Scientist: The target is the 16S rRNA (guanine(966)-N(2))-methyltransferase RsmD from Verrucomicrobiales: MRVIAGCARGMRLQAPPTHTRPSTDRLREALFSILQARLEGAHILDLFAGSGALGIEALSRGAEKAVFVEEDRIAGKTLKKNLEQVRLAGRATVLECDVFAYLKSSRMVFDIVLADPPYASNADCDLAGNLLSDSRLSELLSDDGLVVIEVEAERENPVAPGWEVIDRRVYGSSAILFYAWQESR

The starting nanobody, numbered sequentially along its chain, is: QLQLVESGGGLVQPGGSLRLSCEASGFKFRSANMGWYRQAPGKQRELVAYINLLGIPDYADSVKGRFTISRDNAKNTVYLQMNSLRPEDTAIYYCAKVRRDYDGEESVYWGKGTPVTVSS

Here is the predicted structure of the unmutated complex.
Amino acid sequence: MRVIAGCARGMRLQAPPTHTRPSTDRLREALFSILQARLEGAHILDLFAGSGALGIEALSRGAEKAVFVEEDRIAGKTLKKNLEQVRLAGRATVLECDVFAYLKSSRMVFDIVLADPPYASNADCDLAGNLLSDSRLSELLSDDGLVVIEVEAERENPVAPGWEVIDRRVYGSSAILFYAWQESR
Amino acid sequence: QLQLVESGGGLVQPGGSLRLSCEASGFKFRSANMGWYRQAPGKQRELVAYINLLGIPDYADSVKGRFTISRDNAKNTVYLQMNSLRPEDTAIYYCAKVRRDYDGEESVYWGKGTPVTVSS
Repeated sequence: MRVIAGCARGMRLQAPPTHTRPSTDRLREALFSILQARLEGAHILDLFAGSGALGIEALSRGAEKAVFVEEDRIAGKTLKKNLEQVRLAGRATVLECDVFAYLKSSRMVFDIVLADPPYASNADCDLAGNLLSDSRLSELLSDDGLVVIEVEAERENPVAPGWEVIDRRVYGSSAILFYAWQESR
Repeated sequence: QLQLVESGGGLVQPGGSLRLSCEASGFKFRSANMGWYRQAPGKQRELVAYINLLGIPDYADSVKGRFTISRDNAKNTVYLQMNSLRPEDTAIYYCAKVRRDYDGEESVYWGKGTPVTVSS
């Protein structure tokens, strides 16, 4: 897979040898076309980062900084190599830790949170639903911040109090969900 | 205080055009979904056009191809460009802030409305 647009356009990214499914170029192109107006100068959080393809695309298209959270050590090494290859490591921080541990401890604020959790193999492992229901997630958002979660295409949208589903886009077996945090009305 | 102030309505001949504007205040406009609704005398208020916070529009079938919704986040303003107007477009047009809760419930905050009359 490769970077689609921006300063790193056309540069190749390696997939880690583990369980990470690669996102398609079509999915990333559509996602970042929708986000384009929000990327310049933005602070990005890439949860379940894998190869870093989502966060790297954001940086390539003008995001200011990105934090990548990936608990798998092998995937983290691949991610660091990808960042060096595309010459974006200077704008990136890679954290080898559990996503929910990061949410508990972080005091940073982000404009866009990108999450590509592993798909649930059973109901007890619903990382997308768990992420959205974690009350600390909204505390990491700037005033205009968005959360983008990739899920299985046939899955009902994860929902949680305070979060509005703004848009849903389906690409093959995957869907991209856009969420905004709602203040009290 | 949440406020939606519409302008641009008036009397126009069939086939003419009008541009409605809605200036918003008292909320984070960039994070809101917005819409235009209309109500003809004796009829229920109906959705005309909707634009989400990402700028993606949606339209009622009766106005597709004739009306265009847009937003300017720098001016906290949503617009409705109405072309090829017909007498059946005569109504009070309301700017709206639309919230869809996690449980599927929809809540709408209405502006005061701006009248549009299409007649010879």

All structures and binding effects here come from computation rather than measurement.

What does I56L+D101H do? In the binder, I56 of CDR2 rests against the target's D167 and R169, while D101 of CDR3 has no lasting contact.

Colleague: The mutant ranks better and becomes the baseline. L56 keeps the target's D167 and trades R169 for I34, plausibly a better partner for a hydrophobic side chain. H101 has no lasting contact either, but the binder's neighbouring R100 gains a backbone hydrogen bond to the target's E164. Either swap could be responsible.

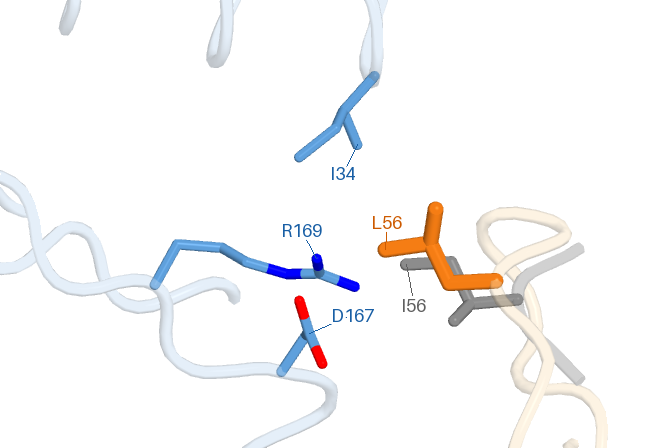
I56L is shown near the target's I34, D167 and R169, with the old side chain gray, the new one orange and target residues blue. These views use one predicted model apiece and draw its polar contacts as dashes; some don't hold up in repeat predictions, and the text doesn't count them.

Scientist: What about H101D+Y102P? H101 has no regular partner, and Y102 lies against the target's A160 and P161.

Colleague: The modelled interface deteriorates. D101 remains unengaged, and P102 meets the target's V159 instead. Proline probably cannot cover that loop as a broad aromatic ring does.

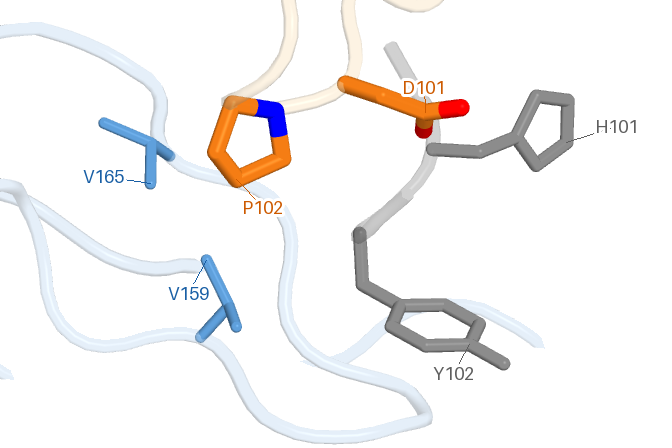
H101D+Y102P is shown by the target's V159 and V165, with the old binder laid onto the new pose.

Scientist: And L53T+R99Y? L53 touches the target's I166, and its backbone bonds to R38. The binder's R99 leans on the target's Q182 and bonds to its backbone, near the similarly charged R185.

Colleague: It ranks far worse, with no reliable placement of the binder. Losing leucine's hydrophobic surface or arginine's hydrogen bond could matter, but there are no new contacts to interpret.

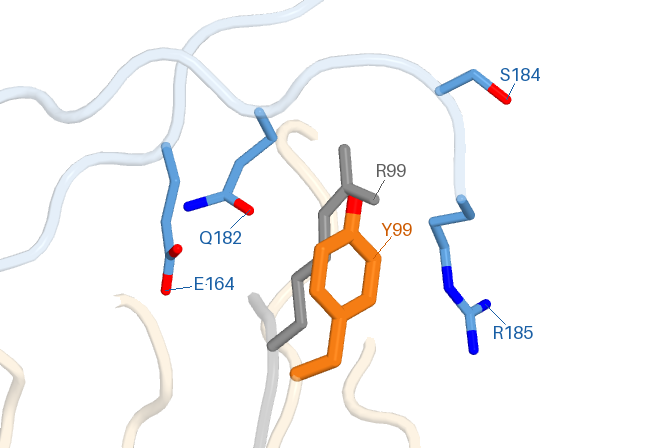
R99Y is shown with the target's E164, Q182, S184 and R185.

Scientist: How does L53I+Y102A fare? It changes the leucine on the target's I166 and the tyrosine on its A160 and P161.

Colleague: This mutant ranks worse. I53 preserves leucine's contacts, whereas A102 only grazes the target's V159. The missing ring seems the likelier cause, though neither swap is isolated.

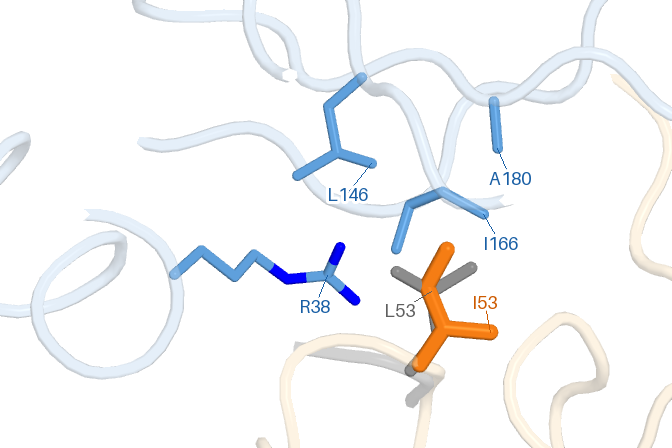
L53I is shown among the target's R38, L146, I166 and A180.

Scientist: Take L53Y+R100Y. L53 sits against the target's I166, and R100 holds the target's E164 through packing and a backbone hydrogen bond.

Colleague: The modelled interface deteriorates sharply, and no convincing arrangement emerges. Tyrosine may be too bulky at 53, or may disturb CDR3 at 100.

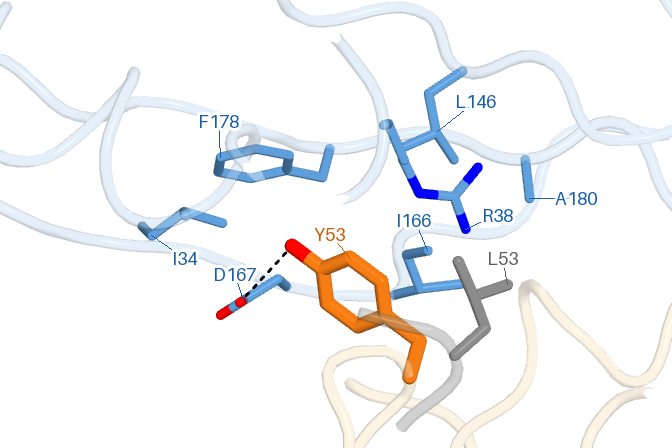
L53Y is shown with target residues including I34, R38, I166 and F178.

Scientist: What happens with K28R+S31H in CDR1? K28 forms salt bridges with the target's D143 and D144, and S31 hydrogen-bonds to that same D144.

Colleague: The modelled interface improves, and both swaps join the baseline. R28 concentrates on the target's D143, with packing, a salt bridge and a bond to its backbone. H31 nestles against the target's D144 and A180, bonds to the backbone of W181, and uses its own backbone to bond to Q182. Arginine's broad charged tip and histidine's polar ring both combine packing with hydrogen bonding, which may explain the gain.

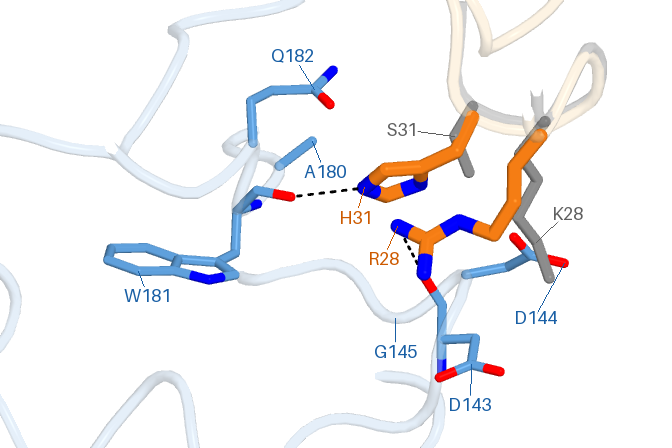
K28R+S31H is shown with target residues including D143, D144, A180, W181 and Q182.

Scientist: What of H31S+L53I? That replaces the histidine spanning the target's D144 and A180 to Q182, and the leucine on its I166.

Colleague: It ranks far below the new baseline. S31 offers only a hydrogen bond to the target's D144, and the binder's R100 loses its backbone bond to the target's E164. Since I53 retains leucine's contacts, suspicion falls mainly on losing histidine.

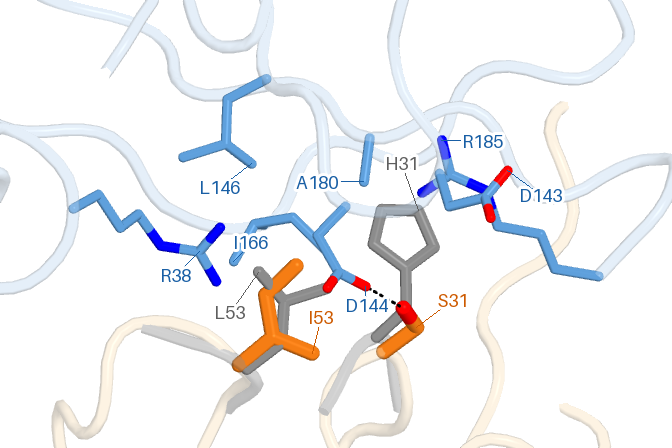
H31S+L53I is shown with target residues including R38, D144, I166 and A180.

Scientist: And R28M+Y102F? R28 pairs with the target's D143, while Y102 covers the target's A160 and P161.

Colleague: The mutant ranks far worse, and its position on the target is uncertain. Methionine cannot form a salt bridge and phenylalanine lacks tyrosine's hydroxyl, so either loss might contribute.

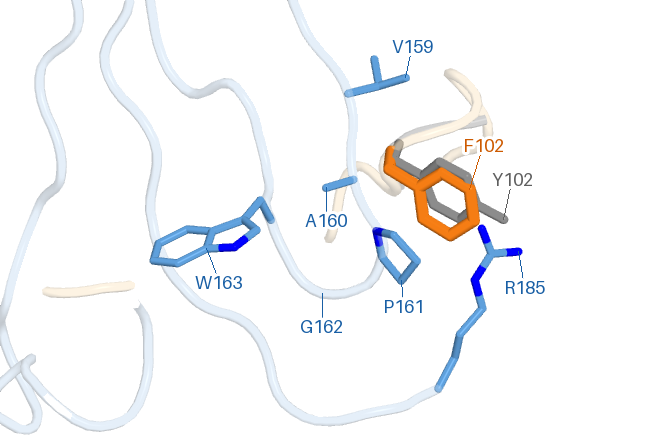
Y102F is shown beside the target's V159 to W163 and R185.

Scientist: Consider H31S+N33S. H31 lies on the target's D144 and A180, and N33 hydrogen-bonds to the target's E164.

Colleague: The modelled interface deteriorates greatly. S31 again bonds only to D144. The target's E164 is scarcely reached by S33 and loses its bond to the binder's R100 backbone. Serine is probably too short to do either job.

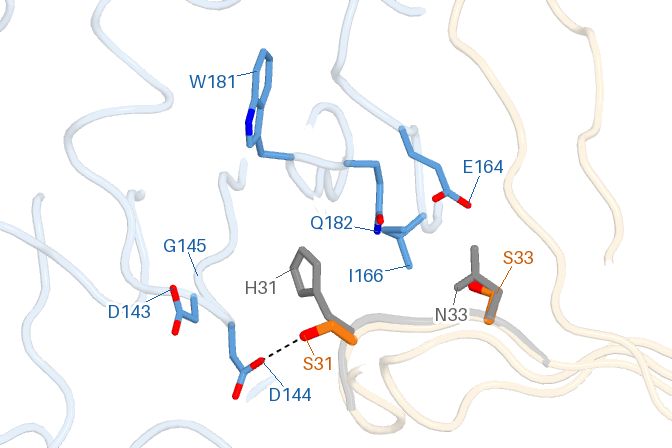
H31S+N33S is shown with target residues including D144, E164, W181 and Q182.

Scientist: How about H31F+L56I? H31 bonds to the target's W181 backbone as well as packing nearby, and L56 touches the target's I34 and D167.

Colleague: That ranks far worse, without a dependable binding geometry. Phenylalanine supplies a ring but no side-chain hydrogen bond, which may matter here. Undoing the earlier swap at 56 could also hurt.

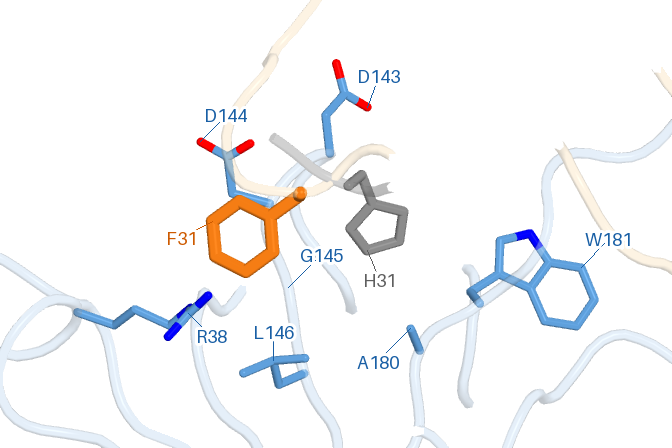
H31F is shown with target residues including D144, A180 and W181.

Scientist: What does H31A+R99S give? H31 rests on the target's D144 and A180. R99 now bonds to the backbones of the target's Q182 and E183.

Colleague: A much worse ranking. A31 just brushes D144, S99 has no persistent partner, and the binder's R100 loses its backbone bond to the target's E164. The smaller side chains apparently leave this edge of the site unsupported.

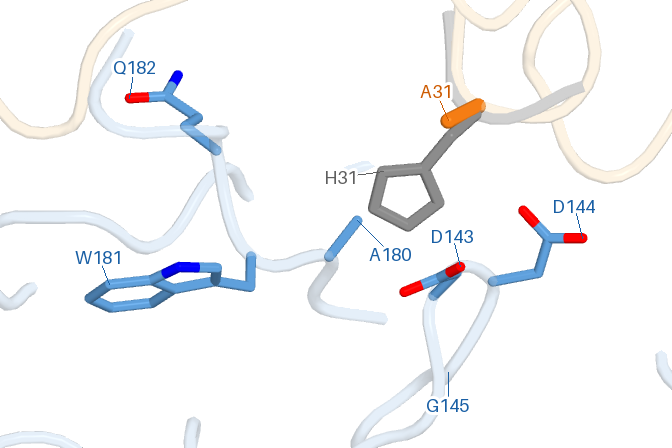
H31A is shown with the target's D143 to G145 and A180 to Q182.

Scientist: And R30D+Y102H? R30 sits near another positive charge, the target's R38, and Y102 lies over the target's A160 and P161.

Colleague: The modelled interface deteriorates severely, leaving no trustworthy pose. Aspartate might be expected to complement R38, but any benefit could be outweighed by repulsion from the target's D143 and D144, or by the smaller, more polar ring at 102.

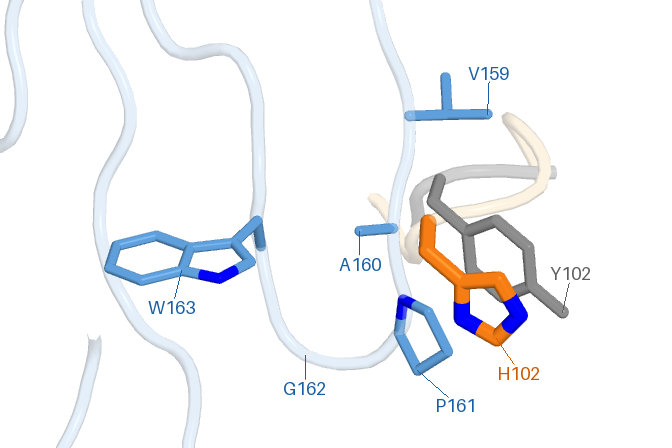
Y102H is shown beside the target's V159 to W163.

Scientist: What about R30F+R100Y? These replace the arginine near the target's R38 and the one holding its E164.

Colleague: It ranks far worse, and the binder cannot be placed with confidence. Removing two positive charges may be costly against a site so rich in acidic residues.

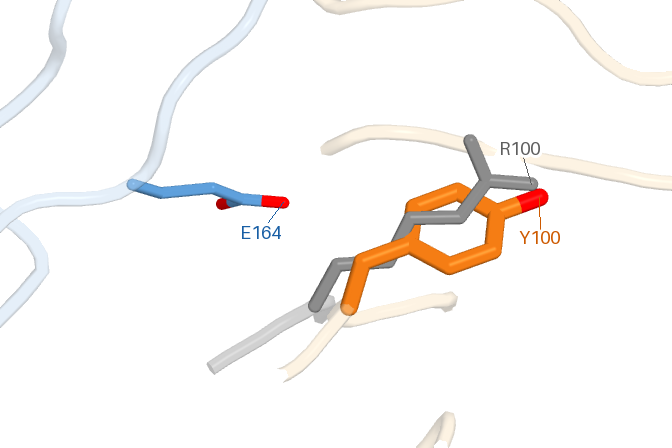
R100Y is shown by the target's E164, with the mutant laid onto the earlier design's pose.

Scientist: Suppose the swaps are L53I+R99S, changing the leucine on the target's I166 and the arginine bonded to its Q182 and E183.

Colleague: Then the modelled interface deteriorates markedly. I53 keeps the same partners, but S99 disengages. The binder's R28 no longer packs against the target's D143, and H31 shifts onto that residue, leaving A180 and exchanging its D144 packing for a hydrogen bond. The binder's R100 gains a backbone bond to the target's Q182. R99 may help seat the whole edge, although I53 could contribute to the shift.

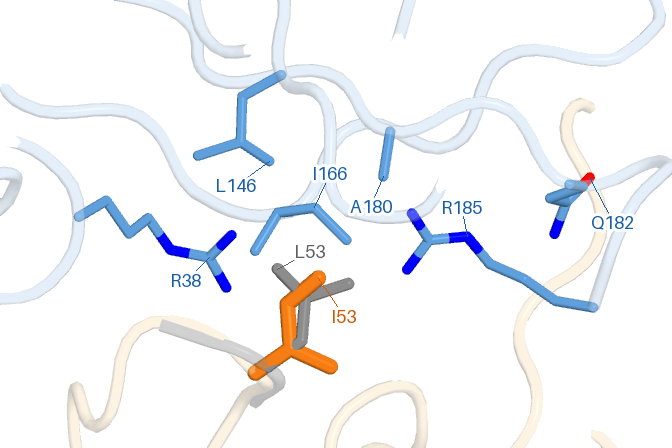
L53I is shown with target residues including R38, I166, A180 and Q182.

Scientist: How does R28K+R99K compare? The arginines engage the target's D143 and its Q182 and E183, respectively.

Colleague: It ranks far worse despite the unchanged charge. K28 keeps the salt bridge and K99 still touches Q182, but neither bonds to the target's backbone. The binder's H31 shifts to the target's D143 and bonds to D144, losing A180 and W181, while the binder's R30 gains a salt bridge to D143. Arginine's shape and extra hydrogen-bond donors seem to matter beyond charge.

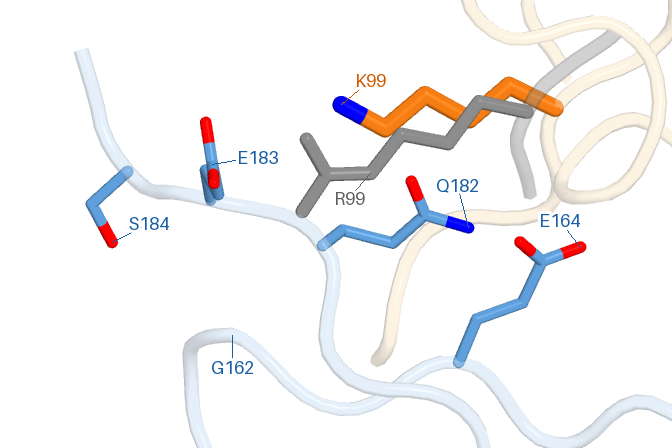
R99K is shown with target residues including E164, Q182 and E183.

Scientist: And R30T+L54Y? R30 neighbours the target's R38, and L54 sits among the target's I34, I166 and F178.

Colleague: The modelled interface deteriorates heavily, and the binder docks differently. T30 has no stable contact. Y54 lies against the target's H43, V109 and D111, bonding to D111 and the V109 backbone. A larger, polar-tipped side chain probably fits poorly in the original hydrophobic patch.

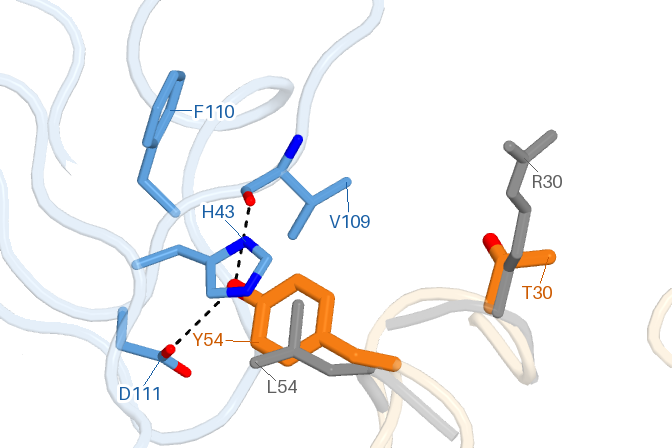
R30T+L54Y is shown by the target's H43 and V109 to D111, with the old binder laid onto the new pose.

Scientist: What comes of H31V+N52D? H31 contacts the target's D144 and A180 to Q182. N52 touches the target's I166 and bonds to its backbone.

Colleague: The mutant ranks far worse, with its placement unresolved. Valine lacks histidine's polar ring, and aspartate replaces asparagine's hydrogen-bond donor with a negative charge near acidic target residues. Either could be to blame.

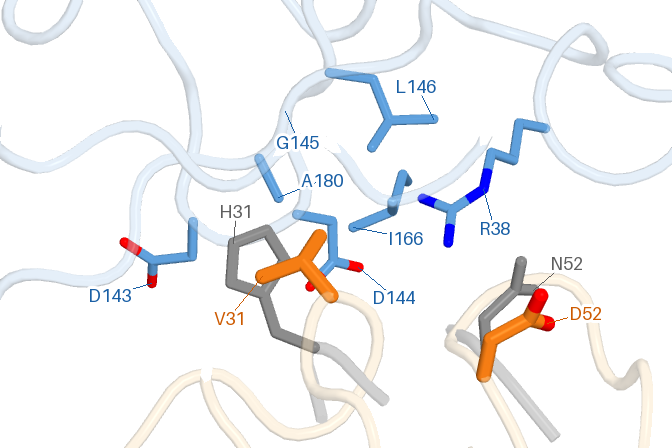
H31V+N52D is shown with target residues including D144, I166 and A180.

Scientist: And R28Y+Y50N? R28 grips the target's D143, while Y50 only skims the target's E164.

Colleague: This ranks far worse too, and no credible pose is found. Losing the salt bridge is a plausible cause, though Y50 might also support the binder's own structure.

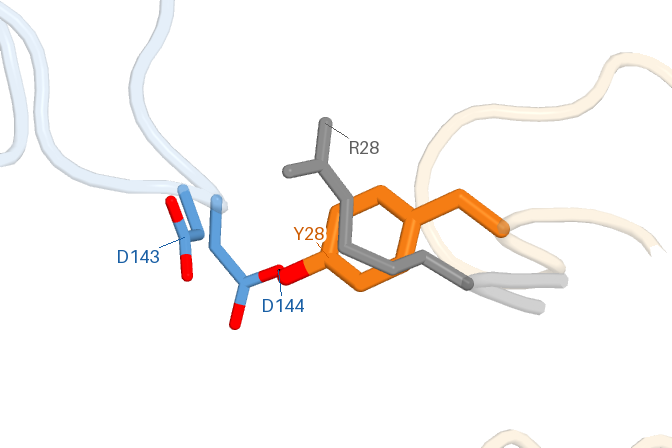
R28Y is shown beside the target's D143 and D144.

Scientist: Which design comes out best overall?

Colleague: The one carrying K28R+S31H+I56L+D101H. It ranks far better than the start, and its interface is predicted with confidence: QLQLVESGGGLVQPGGSLRLSCEASGFRFRHANMGWYRQAPGKQRELVAYINLLGLPDYADSVKGRFTISRDNAKNTVYLQMNSLRPEDTAIYYCAKVRRHYDGEESVYWGKGTPVTVSS

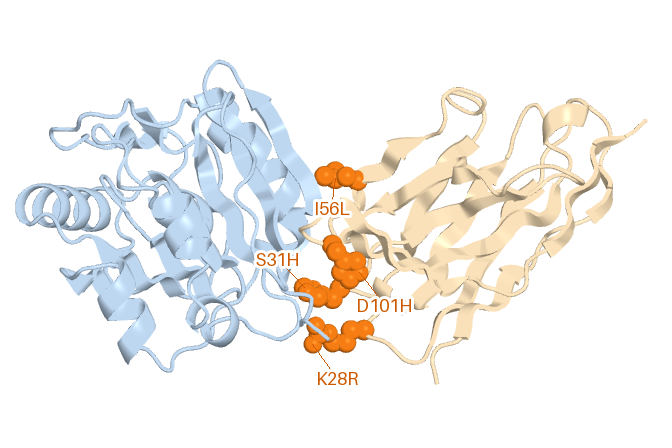
The whole final complex is shown with the target pale blue, the binder pale orange and side chains that differ from the start as orange spheres.

Scientist: So what does this target want from a binder?

Colleague: The predictions favor hydrophobic packing from CDR2, flanked by hydrogen bonds from CDR1 and CDR3. Because the swaps come in pairs, each position's preference is an inference.

In CDR2, they favor leucines at 53, 54 and 56 over the target's I34, I166 and F178, with the binder's N52 bonding to the I166 backbone. In CDR1, they favor arginine at 28 for the target's D143, histidine at 31 between its D144 and its A180 to Q182 stretch, and asparagine at 33 for its E164. In CDR3, arginines at 99 and 100 engage the target's Q182, E183 and E164, and tyrosine at 102 covers its A160 and P161.

The predictions argue against tyrosine at 53 or 54, small or purely hydrophobic residues at 31, and giving up Y102 or the interface arginines. That includes R30, despite its positive neighbour. Even lysines at 28 and 99 together fall short, which suggests that this target rewards hydrogen bonds to its backbone as well as complementary charge.